Mutating a nanobody against a Pseudoxanthomonas DUF3293 protein

The starting design was a nanobody (VHH) set against the strands of a DUF3293 domain-containing protein from Pseudoxanthomonas, also reaching a nearby loop and helix. Every structure, gain and loss described here was estimated by computation, not measured.

Target sequence: MAQNSIPSGAPSTQALLEAYLAAVYRVELDDGTTLPLHVGQPAPAALERAMPATAWTLVTAWNPQSVPRSGAANDAADAMLRAELDALGLAKLRAGGGSDDGDWEERGWLVAGLDAAAADALARRYGQAGILHWAQGQPVRLRMYRPRPGGDATPHVDWPLL

Starting nanobody: EVQLVESGGGVVQPGRSLRLSCAASGFDLSDFRMHWVRQAPGKGLEWIGNIGYSGATNYNPSLKSLVTISRDDSTNTLYLQMNSLRAEDTAIYYCARQDGLSWEPDDLSALGYWGKGTLVTVSS

Numbering runs sequentially along each chain, without an antibody scheme. In the binder's CDR1, D31 and R33 formed salt bridges with target R82 and E28, respectively. In CDR2, Y53 rested on target R94 and S54 hydrogen-bonded to target D30. In CDR3, L101 lay across target R26 and R94 through G96, while W103 covered target R26, T34 and P36.

Trial 1 changed Q to W at position 98 and D to W at position 99, and the modelled interface deteriorated sharply. These CDR3 residues had hydrogen-bonded to target E28 and R107, respectively. No reliable pose emerged, perhaps because two adjacent indoles were too bulky for this charged patch.

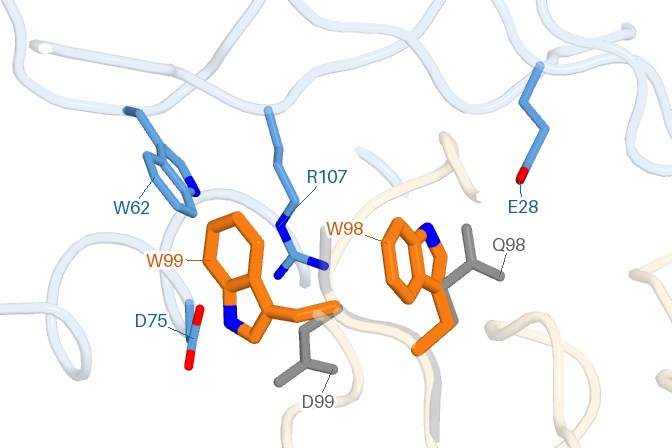
Q to W at position 98 and D to W at position 99, overlaid on the earlier pose, with old side chains gray, new ones orange and target E28, W62, D75 and R107 blue. Each close-up shows one of several predicted models, with close polar atoms joined by dashes; the text goes by what most predictions agree on, which may be fewer bonds.

Trial 2 combined G to A at position 52, Q to E at position 98 and G to Q at position 100. The modelled interface improved, making this the running best. Binder Q100 lay against target E105, where glycine had made no lasting contact, while E98 lost the bond to target E28 and A52 only grazed the surface. The pose shifted, and binder R33 gained hydrogen bonds to target G32 and T34. No single mutation could be credited.

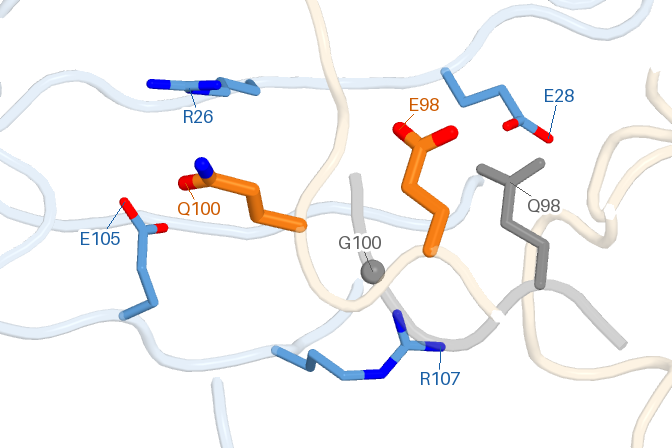
G to Q at position 100 and Q to E at position 98, with target R26, E28, E105 and R107.

Trial 3 introduced D to Y at position 31, E to Y at position 98 and L to W at position 101. The modelled interface deteriorated greatly, leaving no dependable pose. Binder D31 had paired with target R82, and L101 had nestled against target R26 through E28, R94 and A95. Lost charge and added bulk may both have mattered.

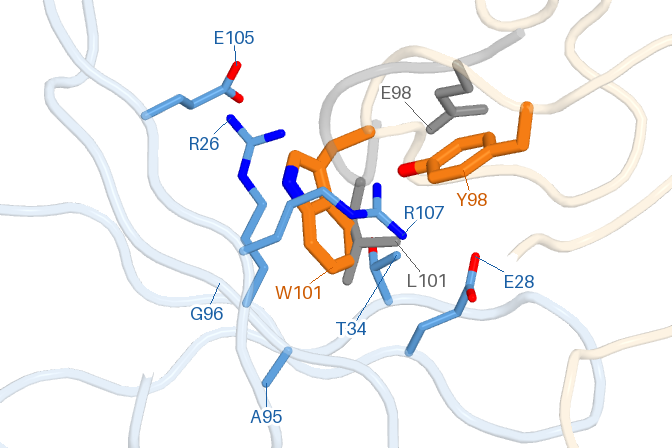
L to W at position 101 and E to Y at position 98, near target R26, E28, A95 and R107.

Trial 4 made one mutation, Y to V at position 53, which improved the modelled interface and was kept. Like tyrosine, valine touched target R94 and W109 and held a backbone hydrogen bond to target E28. Elsewhere, binder R97 gained a salt bridge with target D75, and the backbone of binder D31 switched from target R107 to R94. The smaller CDR2 side chain may have let the loops settle differently.

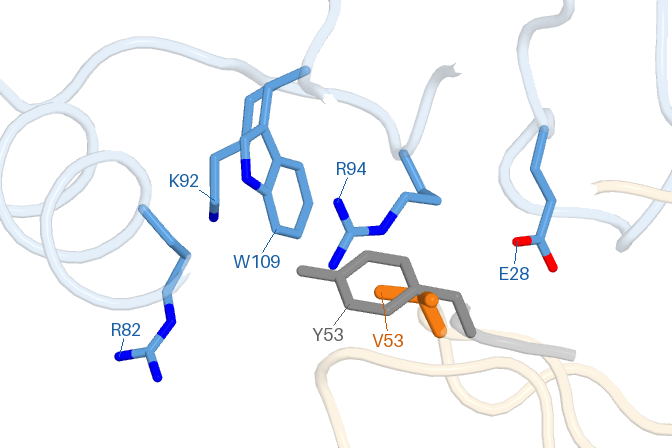
Y to V at position 53, with target E28, R94 and W109.

In trial 5, S to T at position 54, D to R at position 99 and W to F at position 103 made the modelled interface deteriorate. Binder T54 and F103 kept their predecessors' partners. R99 exchanged a salt bridge and backbone bond with target R107 for a salt bridge with target E105, and binder R97 lost target D75. The new pairing apparently did not offset the losses.

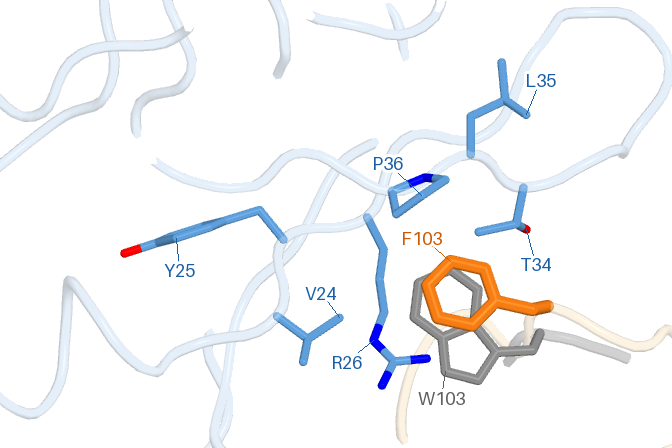
W to F at position 103, with target V24, R26, T34, L35 and P36.

Trial 6 changed D to T at position 28, R to L at position 33 and E to D at position 98. A large deterioration of the modelled interface followed, with no trustworthy placement. Binder D28 and R33 had formed salt bridges with target R82 and E28, respectively, which neutral replacements could not supply.

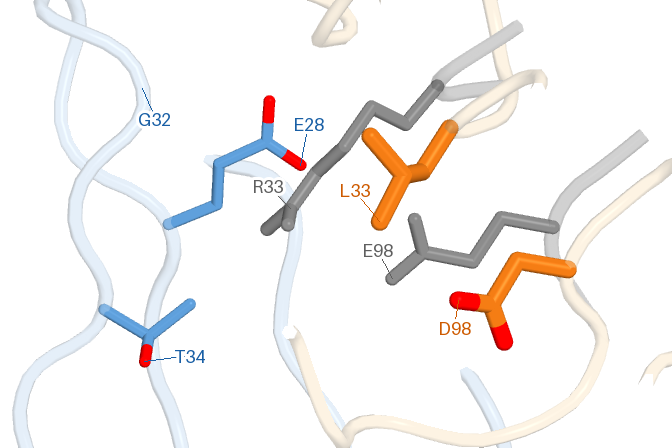
R to L at position 33 and E to D at position 98, with target E28, G32 and T34.

Trial 7 paired S to R at position 54 with N to Q at position 58. The modelled interface improved, and both CDR2 mutations joined the running best. Serine had hydrogen-bonded to the backbone of target D30. The longer, positive arginine formed a salt bridge with that aspartate and also reached target L93 and the backbone of K92. Binder position 58 remained peripheral, so arginine seemed the likelier contributor, though it was not tested alone.

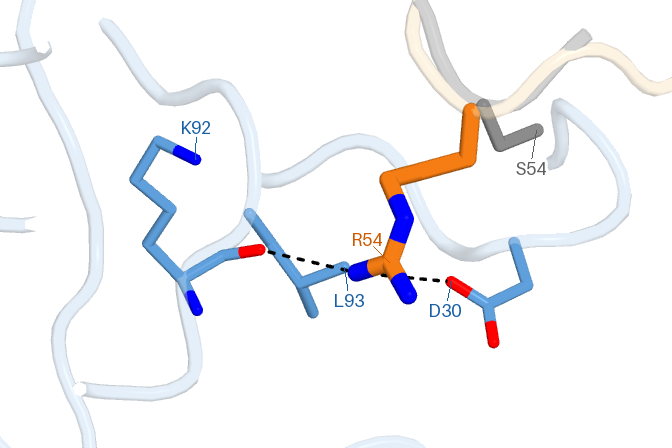
S to R at position 54, with target D30, K92 and L93.

Trial 8 brought D to Q at position 31, R to L at position 33 and L to K at position 101. The modelled interface deteriorated severely, and the binder could not be placed reliably. The mutations removed charged partners of target R82 and E28, and lysine may have been repelled where leucine had lain against target R26.

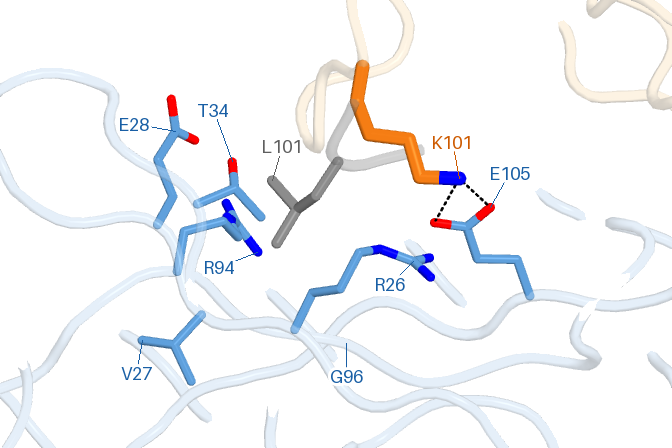
L to K at position 101, near target R26, V27 and R94.

With L to W at position 101 and W to F at position 103, trial 9 saw the modelled interface deteriorate steeply. Binder F103 kept the same neighbours. W101 spread onto target R94, G96 and R107 but lost the backbone bond to target R26, and binder D99 lost its own to target R107. The larger ring may have displaced the CDR3 backbone.

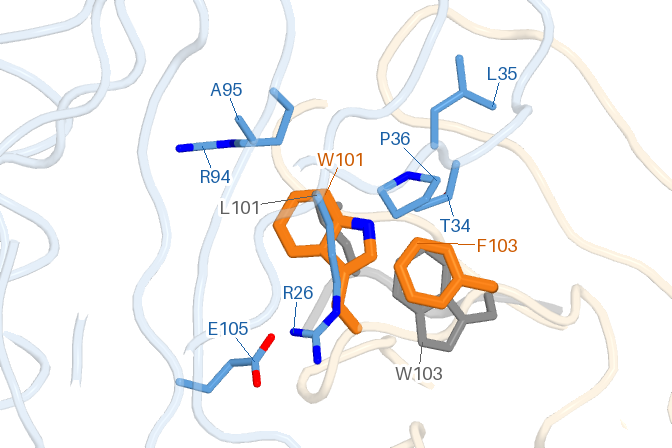
L to W at position 101 and W to F at position 103, with target R26, T34, P36 and R94.

Trial 10 changed D to E at position 31 and F to D at position 32, and the modelled interface deteriorated markedly. New salt bridges joined binder E31 to target K92 and binder D32 to target R94 and R107. However, position 31 lost its bridge to target R82, the phenyl ring against target R107 was gone, and binder V53 left target W109. Added charge pairs seemed a poor substitute for that fit.

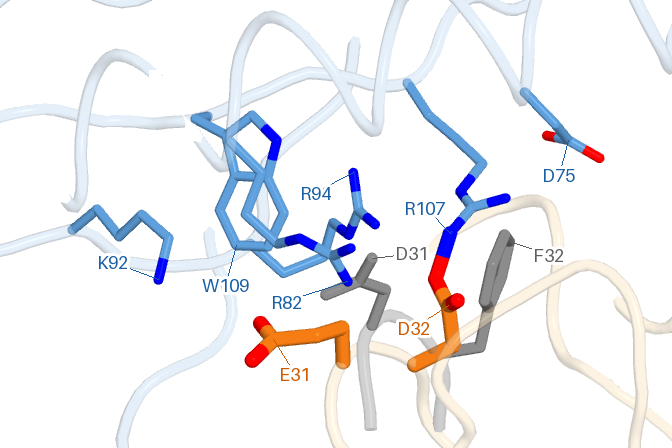
D to E at position 31 and F to D at position 32, with target R82, K92, R94 and R107.

Trial 11 combined D to S at position 31 with W to N at position 103. The modelled interface deteriorated. Serine reduced the salt bridge with target R82 to a hydrogen bond. Asparagine only hydrogen-bonded to target R26, whereas tryptophan had covered target V24, R26 and T34 through P36. Either loss could have been responsible.

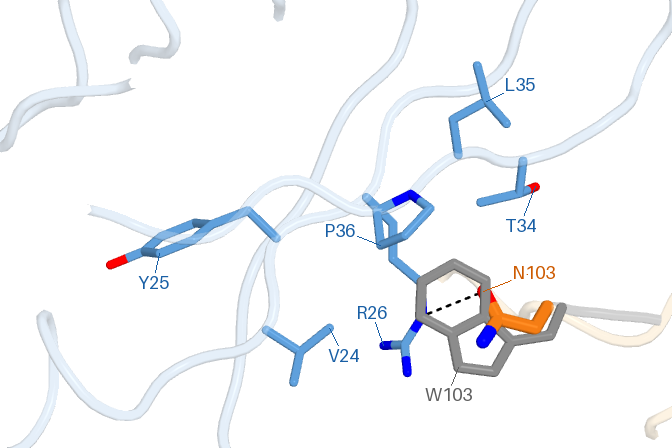
W to N at position 103, with target V24, R26, T34 and P36.

Trial 12 introduced D to N at position 31, R to N at position 97 and W to E at position 103, and again the modelled interface deteriorated. The asparagines gave up salt bridges with target R82 and D75. Binder E103 paired with target R26 and touched P36, but covered less of the patch than the indole had.

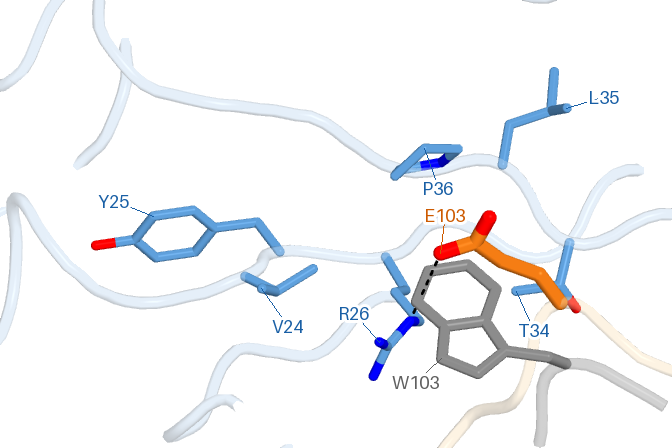
W to E at position 103, with target V24, R26, T34 and P36.

Trial 13 changed A to T at position 52, L to N at position 101 and S to E at position 102. The modelled interface deteriorated heavily, without a credible pose. Binder L101 and S102 had made backbone bonds to target R26 and T34, and polar asparagine may have suited leucine's place against target V27 and A95 poorly.

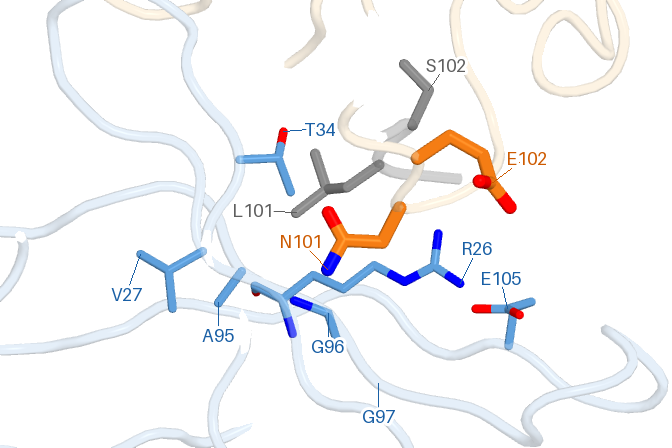
L to N at position 101 and S to E at position 102, overlaid on the earlier pose, with target R26, V27, T34 and A95.

In trial 14, R to L at position 54, R to Y at position 97 and W to R at position 103 brought a large deterioration of the modelled interface. The pose was unresolved. The original arginines had paired with target D30 and D75, while the new one would probably have faced the like charge of target R26.

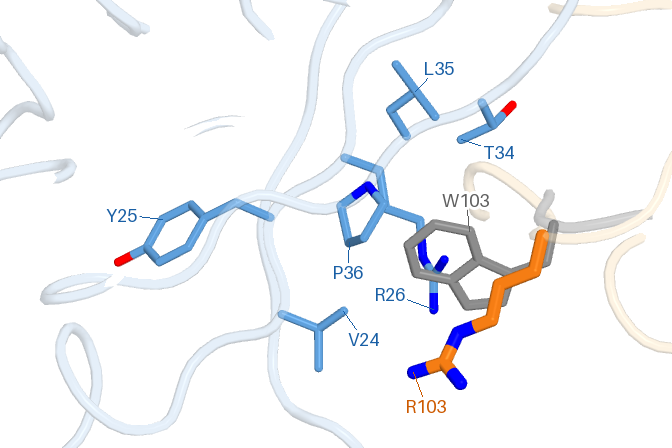
W to R at position 103, with target V24, R26, T34 and P36.

Trial 15 changed only V to I at position 53, and the modelled interface deteriorated sharply. Isoleucine still touched target R94 but lost target W109 and E28, including the backbone bond. Since the larger tyrosine had kept that bond, shape seemed a likelier cause than size alone.

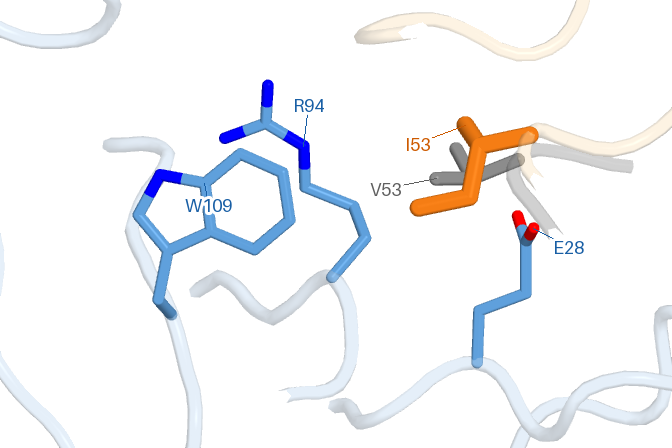
V to I at position 53, with target E28, R94 and W109.

Trial 16 paired D to Y at position 28 with E to Q at position 98. The modelled interface deteriorated greatly. Tyrosine touched target R82 without the former salt bridge. Binder Q98 hydrogen-bonded to target E28 and R107, but binder V53 lost its hold on target E28 and binder R33 its bond to target T34, suggesting a costly rearrangement.

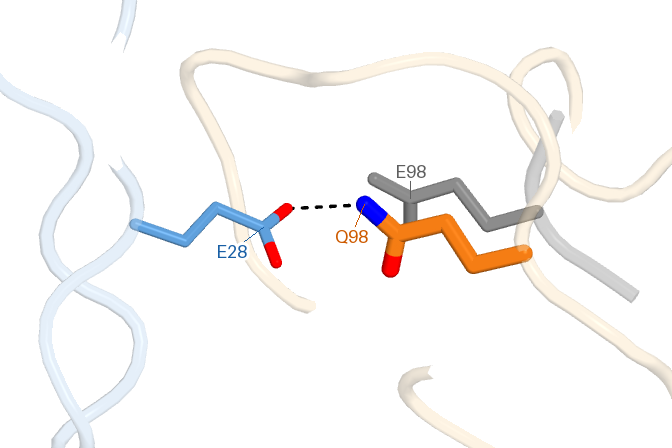
E to Q at position 98, with target E28.

The best design overall came from trial 7, carrying A52, V53, R54, Q58, E98 and Q100 as its changes. Its modelled interface was greatly improved over the start, though predicted with only moderate confidence.

Final nanobody: EVQLVESGGGVVQPGRSLRLSCAASGFDLSDFRMHWVRQAPGKGLEWIGNIAVRGATQYNPSLKSLVTISRDDSTNTLYLQMNSLRAEDTAIYYCAREDQLSWEPDDLSALGYWGKGTLVTVSS

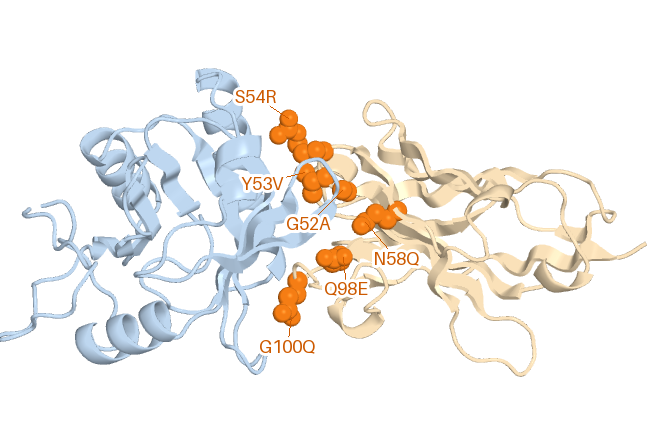
The final complex, with the target pale blue, the binder pale orange and side chains differing from the start as orange spheres.

The predictions favored a binder that matched the target's scattered charges: aspartates at positions 28 and 31 for target R82, and arginines at 33, 54 and 97 for target E28, D30 and D75, respectively. For packing, they favored valine at 53 against target R94 and W109, phenylalanine at 32 against target R107, glutamine at 100 against target E105, leucine at 101 against target R26, V27 and A95, and a broad tryptophan at 103 over target V24, R26 and T34 through P36. Only position 53 was tested alone, so the other preferences remained inferences. The predictions disfavored isoleucine at 53, and variants that put bulky or polar residues at 101, replaced the indole at 103, removed the matched charges, or gained salt bridges at the expense of packing and backbone hydrogen bonds.